User: The target is the UPF0102 protein SAMN04488120_10392 from Gammaproteobacteria: MIRGAQAEDAALALLQRRGLELVARNFRCRGGELDLVMLDDDVLVIVEVRARTHPGFAGAAESVDARKRARLVAATQMFLLAYPHHAQRAVRFDLVAYDGNRAEWIQAAFDG

The starting nanobody is: EVQLVESGGGLVRAGGSLRLSCAASLRTLSGNNYPMGWFRQDPGKEREFVAAISMGNDMTSYPDSVKGRFTISKDNARNAVYLQMNNLKPEDTAVYYCAVARLNSRTMKVTLYWGQGTQVTVSS

Where do they meet?

Model: All structures and outcomes here are computed, not measured. Numbering runs sequentially along each chain, not by an antibody scheme.

The binder's CDR loops and framework cover a target helix bearing Gln77, Met78 and Leu81. On either side, binder Met59 and Thr60 form backbone hydrogen bonds with target Arg30, and binder Met108 does so with target Val91. This design is our initial reference.

User: What does Thr107→Gly + Leu112→Phe do?

Model: It is expected to hurt. In CDR3, Thr107 grazes target Ala90, while Leu112 rests against target Leu81, Pro84 and Ala87. The candidate cannot be placed reliably, so contacts cannot separate the effects of added flexibility and added bulk.

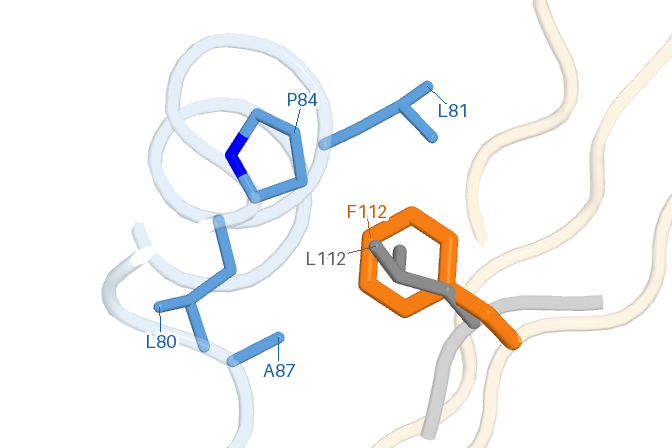
Leu112→Phe, with the old side chain gray, the new one orange, and target Leu80, Leu81, Pro84 and Ala87 blue. These views use one predicted model apiece and draw its polar contacts as dashes; the text goes by what most predictions agree on, which may be fewer bonds.

User: And Leu103→Phe?

Model: This edit is expected to help, and the candidate becomes the reference. The CDR3 residue still meets target Val73 and Gln77, keeping its backbone hydrogen bond to the latter, but trades target Val91 for Phe93. The ring may fit this largely hydrophobic patch better than leucine.

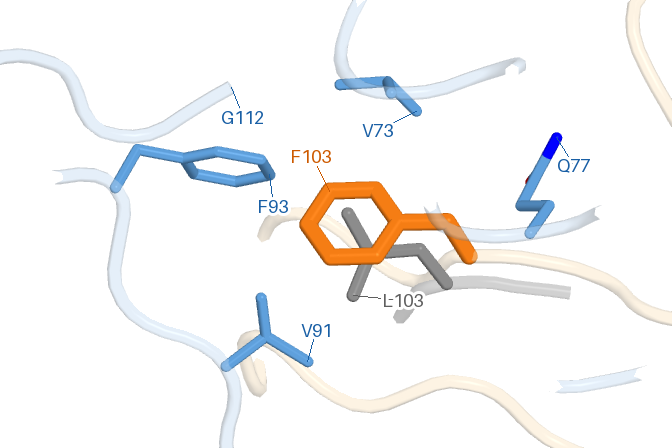
Leu103→Phe beside target Val73, Gln77, Val91 and Phe93.

User: What about Ala101→Val + Phe103→Tyr?

Model: The pair is expected to hurt badly. In the reference, CDR3's Ala101 lies against target Gln77 and Leu81. Valine's branch or tyrosine's hydroxyl might crowd the interface, but there is no dependable pose to check.

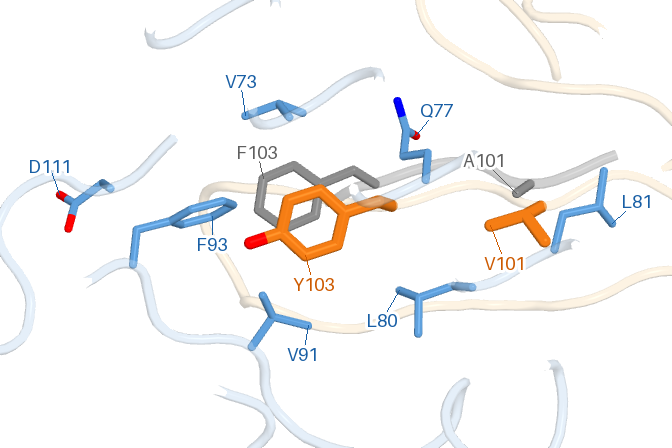
Ala101→Val + Phe103→Tyr near target Val73, Gln77, Leu81 and Phe93.

User: How does Ile53→Gln fare?

Model: Little change is expected, so the reference stays. Either side chain at this CDR2 position only brushes target Met78, which may be why polarity is tolerated.

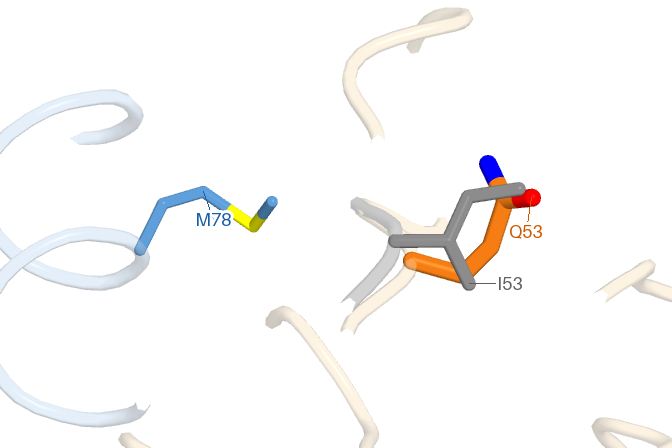
Ile53→Gln beside target Met78.

User: And Ala99→Ser + Val110→Gln?

Model: These CDR3 edits are expected to hurt. Position 99 stays marginal to target Leu81. Gln110 keeps valine's contact with target Leu80 and adds hydrogen bonds to target Gln77, Ala87 and Gln88. However, binder Asn33 loses its bond to Gln77, and binder Pro35 leaves target Met78. Those losses may outweigh the new bonds.

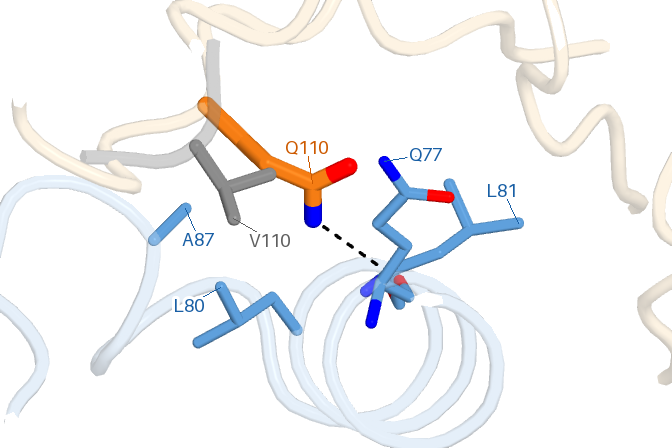
Val110→Gln among target Gln77, Leu80, Leu81 and Ala87.

User: What happens with Tyr34→Thr + Met108→Asp?

Model: Together they are expected to hurt. Position 34 in CDR1 skims target Gln77 either way. In CDR3, Asp108 keeps the backbone bond to target Val91 and forms a salt bridge with target Arg69, but gives up methionine's packing against target Phe93 and Asp111. The charge pair may not repay that loss.

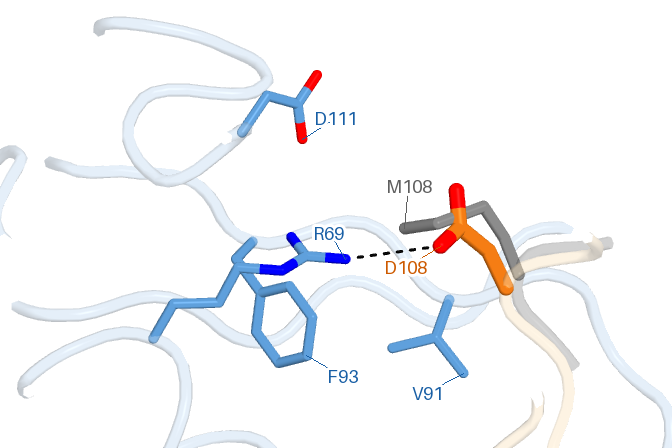
Met108→Asp with target Arg69, Val91, Phe93 and Asp111.

User: And Gly37→Trp + Phe103→Gln?

Model: This is expected to hurt severely. Gly37, at the end of CDR1, lies just within reach of target Leu81 and may have no room for tryptophan, while glutamine removes the ring beside target Phe93. No reliable pose emerges, and neither edit can be singled out.

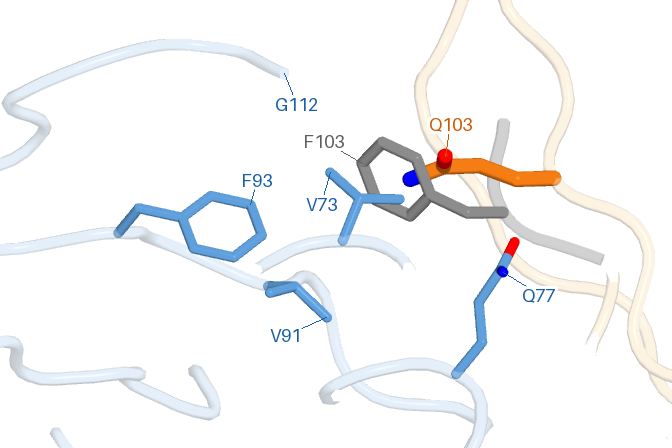
Phe103→Gln, laid onto the reference's pose, near target Val73, Gln77 and Phe93.

User: What about Asn33→Ser + Phe103→Leu?

Model: The combination is expected to hurt. In CDR1, Ser33 loses asparagine's backbone bond to target Gln77. Leu103 keeps target Val73 and Gln77 but not Phe93. Leucine is already predicted to be weaker here, so serine's share is unclear.

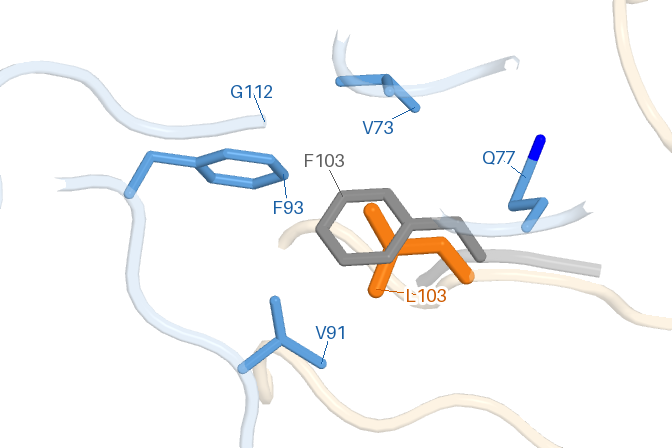
Phe103→Leu beside target Val73, Gln77 and Phe93.

User: What does Gly37→Lys do?

Model: On its own it is expected to hurt greatly. Glycine hardly contacts target Leu81, yet with lysine the complex has no trustworthy arrangement. As tryptophan also suggests, this spot may not accept a large side chain.

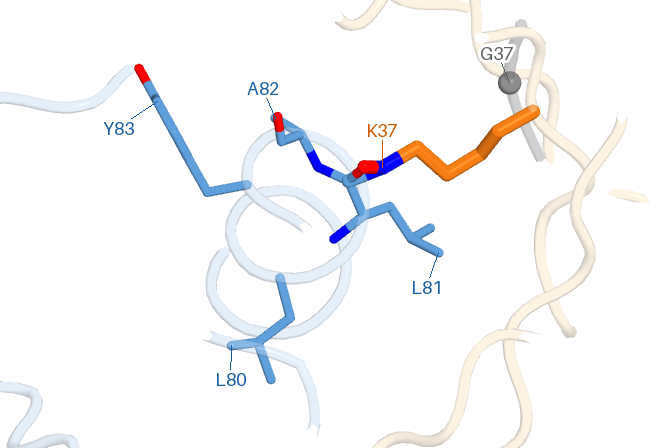
Gly37→Lys near target Leu80, Leu81, Ala82 and Tyr83.

User: And Ala52→Arg + Phe103→Tyr?

Model: These are expected to hurt a great deal. In CDR2, Ala52 touches target Met78, and arginine also reaches Leu81. Tyr103 keeps phenylalanine's contacts and adds target Gly112. But binder Phe49 loses target Ala82, and binder Met59 loses target Gly31 and Gly32. A charge against hydrophobic residues could be costly, though tyrosine may contribute.

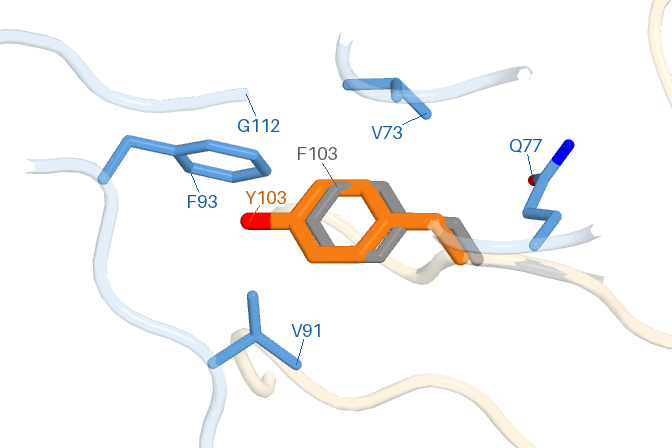
Phe103→Tyr with target Val73, Gln77, Phe93 and Gly112.

User: How about Asn33→Phe + Leu112→Lys?

Model: They are expected to hurt sharply. Asn33's backbone bonds to target Gln77, and Leu112 covers nonpolar target Leu81, Pro84 and Ala87, probably a poor home for a charge. The candidate's placement is too uncertain to confirm that.

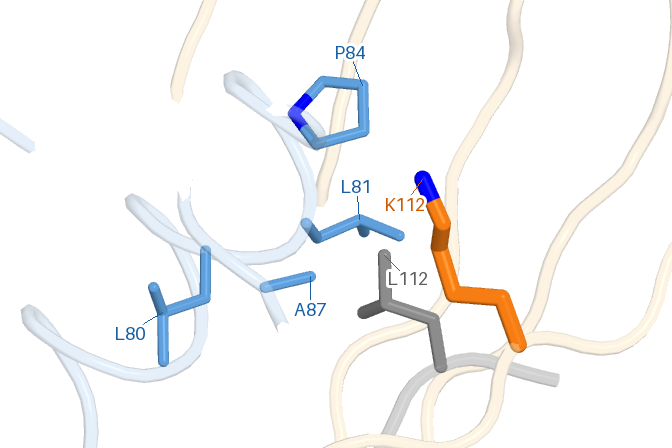
Leu112→Lys near target Leu81, Pro84 and Ala87.

User: And Arg102→Asn?

Model: It is expected to be roughly neutral and is not kept. Both residues at this CDR3 position only graze target Gln77, suggesting that the charge contributes little.

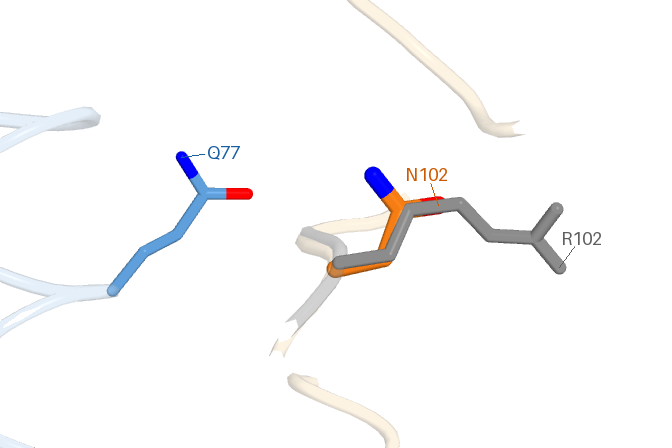
Arg102→Asn beside target Gln77.

User: What comes of Asn57→Val + Phe103→Gln?

Model: No real difference is expected, and the reference stands. In CDR2, Val57 brushes target Ala74, as asparagine does, and also Arg71. Gln103 gives up the ring's packing and its backbone bond, while binder Val110 gains packing and a backbone bond with target Ala87. That may compensate, so the ring does not look indispensable.

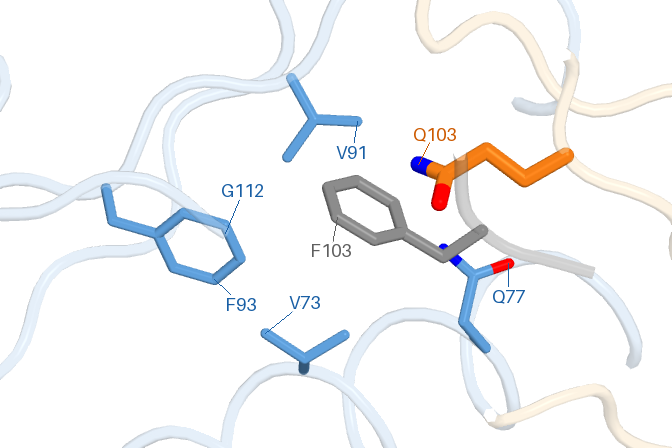
Phe103→Gln near target Val73, Gln77 and Phe93.

User: And Ala101→Trp + Lys109→Gln?

Model: This CDR3 pair is expected to hurt heavily. Lys109 only skirts target Gln88, Arg89 and Ala90, whereas Ala101 sits against target Gln77 and Leu81. No credible pose results, but crowding at 101 would fit both this candidate and the one with valine there.

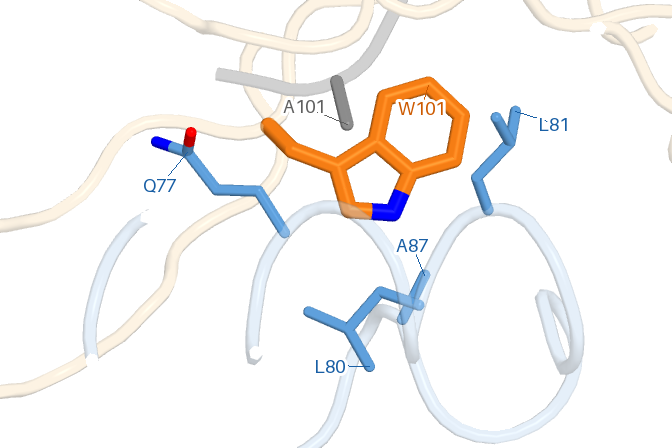
Ala101→Trp among target Gln77, Leu80, Leu81 and Ala87.

User: What about Ala52→Leu + Phe103→Leu?

Model: That is expected to hurt. Leu52 extends beyond target Met78 to Leu81 and Ala82, and Leu103 here keeps the ring's partners, but binder framework residue Phe39 loses target Pro84. The return to leucine at 103 could itself account for the decline.

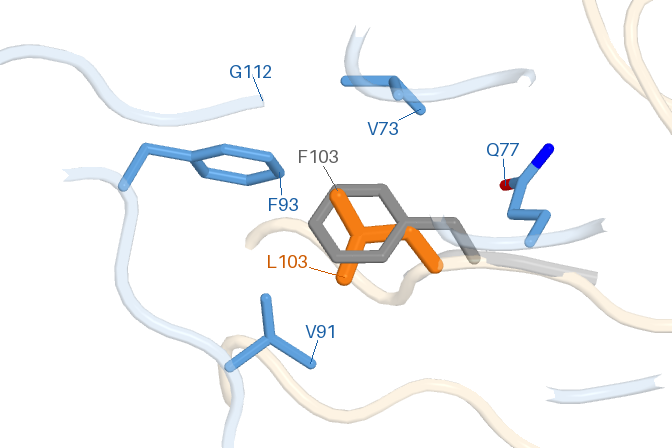
Phe103→Leu with target Val73, Gln77 and Phe93.

User: And Ser30→Arg + Pro35→Val?

Model: These CDR1 edits are expected to help greatly, making this candidate the reference. Binder position 30 has no lasting target contact before or after. Val35 keeps proline's contacts with target Gln77, Met78 and Leu81 and adds Ala74. Binder Ala101 gains a backbone bond to Gln77 as Phe103 loses its own. Binder Met59 trades target Arg30 for Arg71, and binder Ala52 leaves Met78. Replacing rigid proline may let the loops settle better on the helix, but neither edit is tested alone.

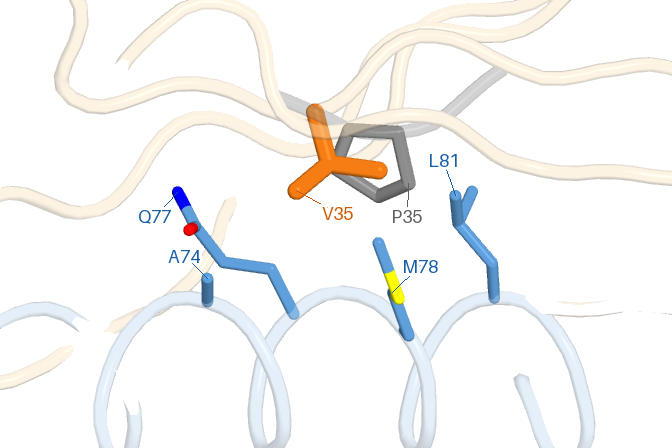
Pro35→Val against target Ala74, Gln77, Met78 and Leu81.

User: Which design is best overall?

Model: The one carrying Ser30→Arg + Pro35→Val + Leu103→Phe, which has a confidently modelled interface and is predicted to bind far better than the start: EVQLVESGGGLVRAGGSLRLSCAASLRTLRGNNYVMGWFRQDPGKEREFVAAISMGNDMTSYPDSVKGRFTISKDNARNAVYLQMNNLKPEDTAVYYCAVARFNSRTMKVTLYWGQGTQVTVSS

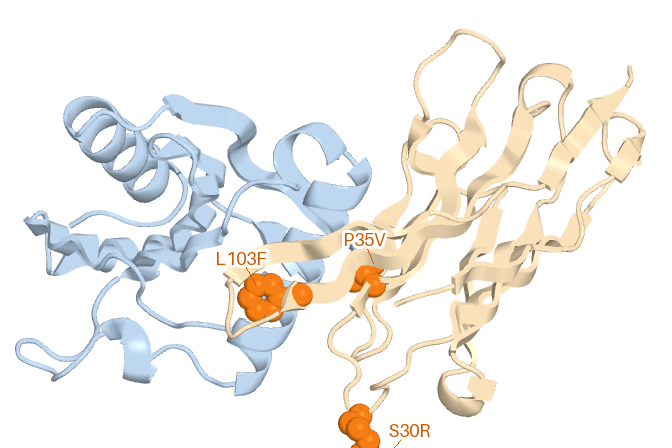
The final complex, with the target pale blue, the binder pale orange, and side chains that differ from the start as orange spheres.

User: What does this target want from a binder?

Model: The predictions favor hydrophobic cover for the target helix around Gln77 and Leu81, supplied by binder Val35, Ala101, Val110 and Leu112, with framework Phe39 and Phe49. On the flanks, binder Met59 lies by target Cys29 and Ala74, while binder Phe103 and Met108 meet target Phe93. Backbone hydrogen bonds tie binder Asn33 and Ala101 to target Gln77, binder Thr60 to target Arg30, and binder Met108 to target Val91.

In the binder, they favor Val35 together with Arg30, and phenylalanine over leucine at 103, while positions 53 and 102 tolerate the polar swaps tried. They disfavor a large residue at 37. Less certainly, since these edits come in pairs, they disfavor bulk at 101, tyrosine at 103, and charge at 52, 108 or 112. Extra hydrogen bonds or a salt bridge need not improve predicted binding when existing packing is lost.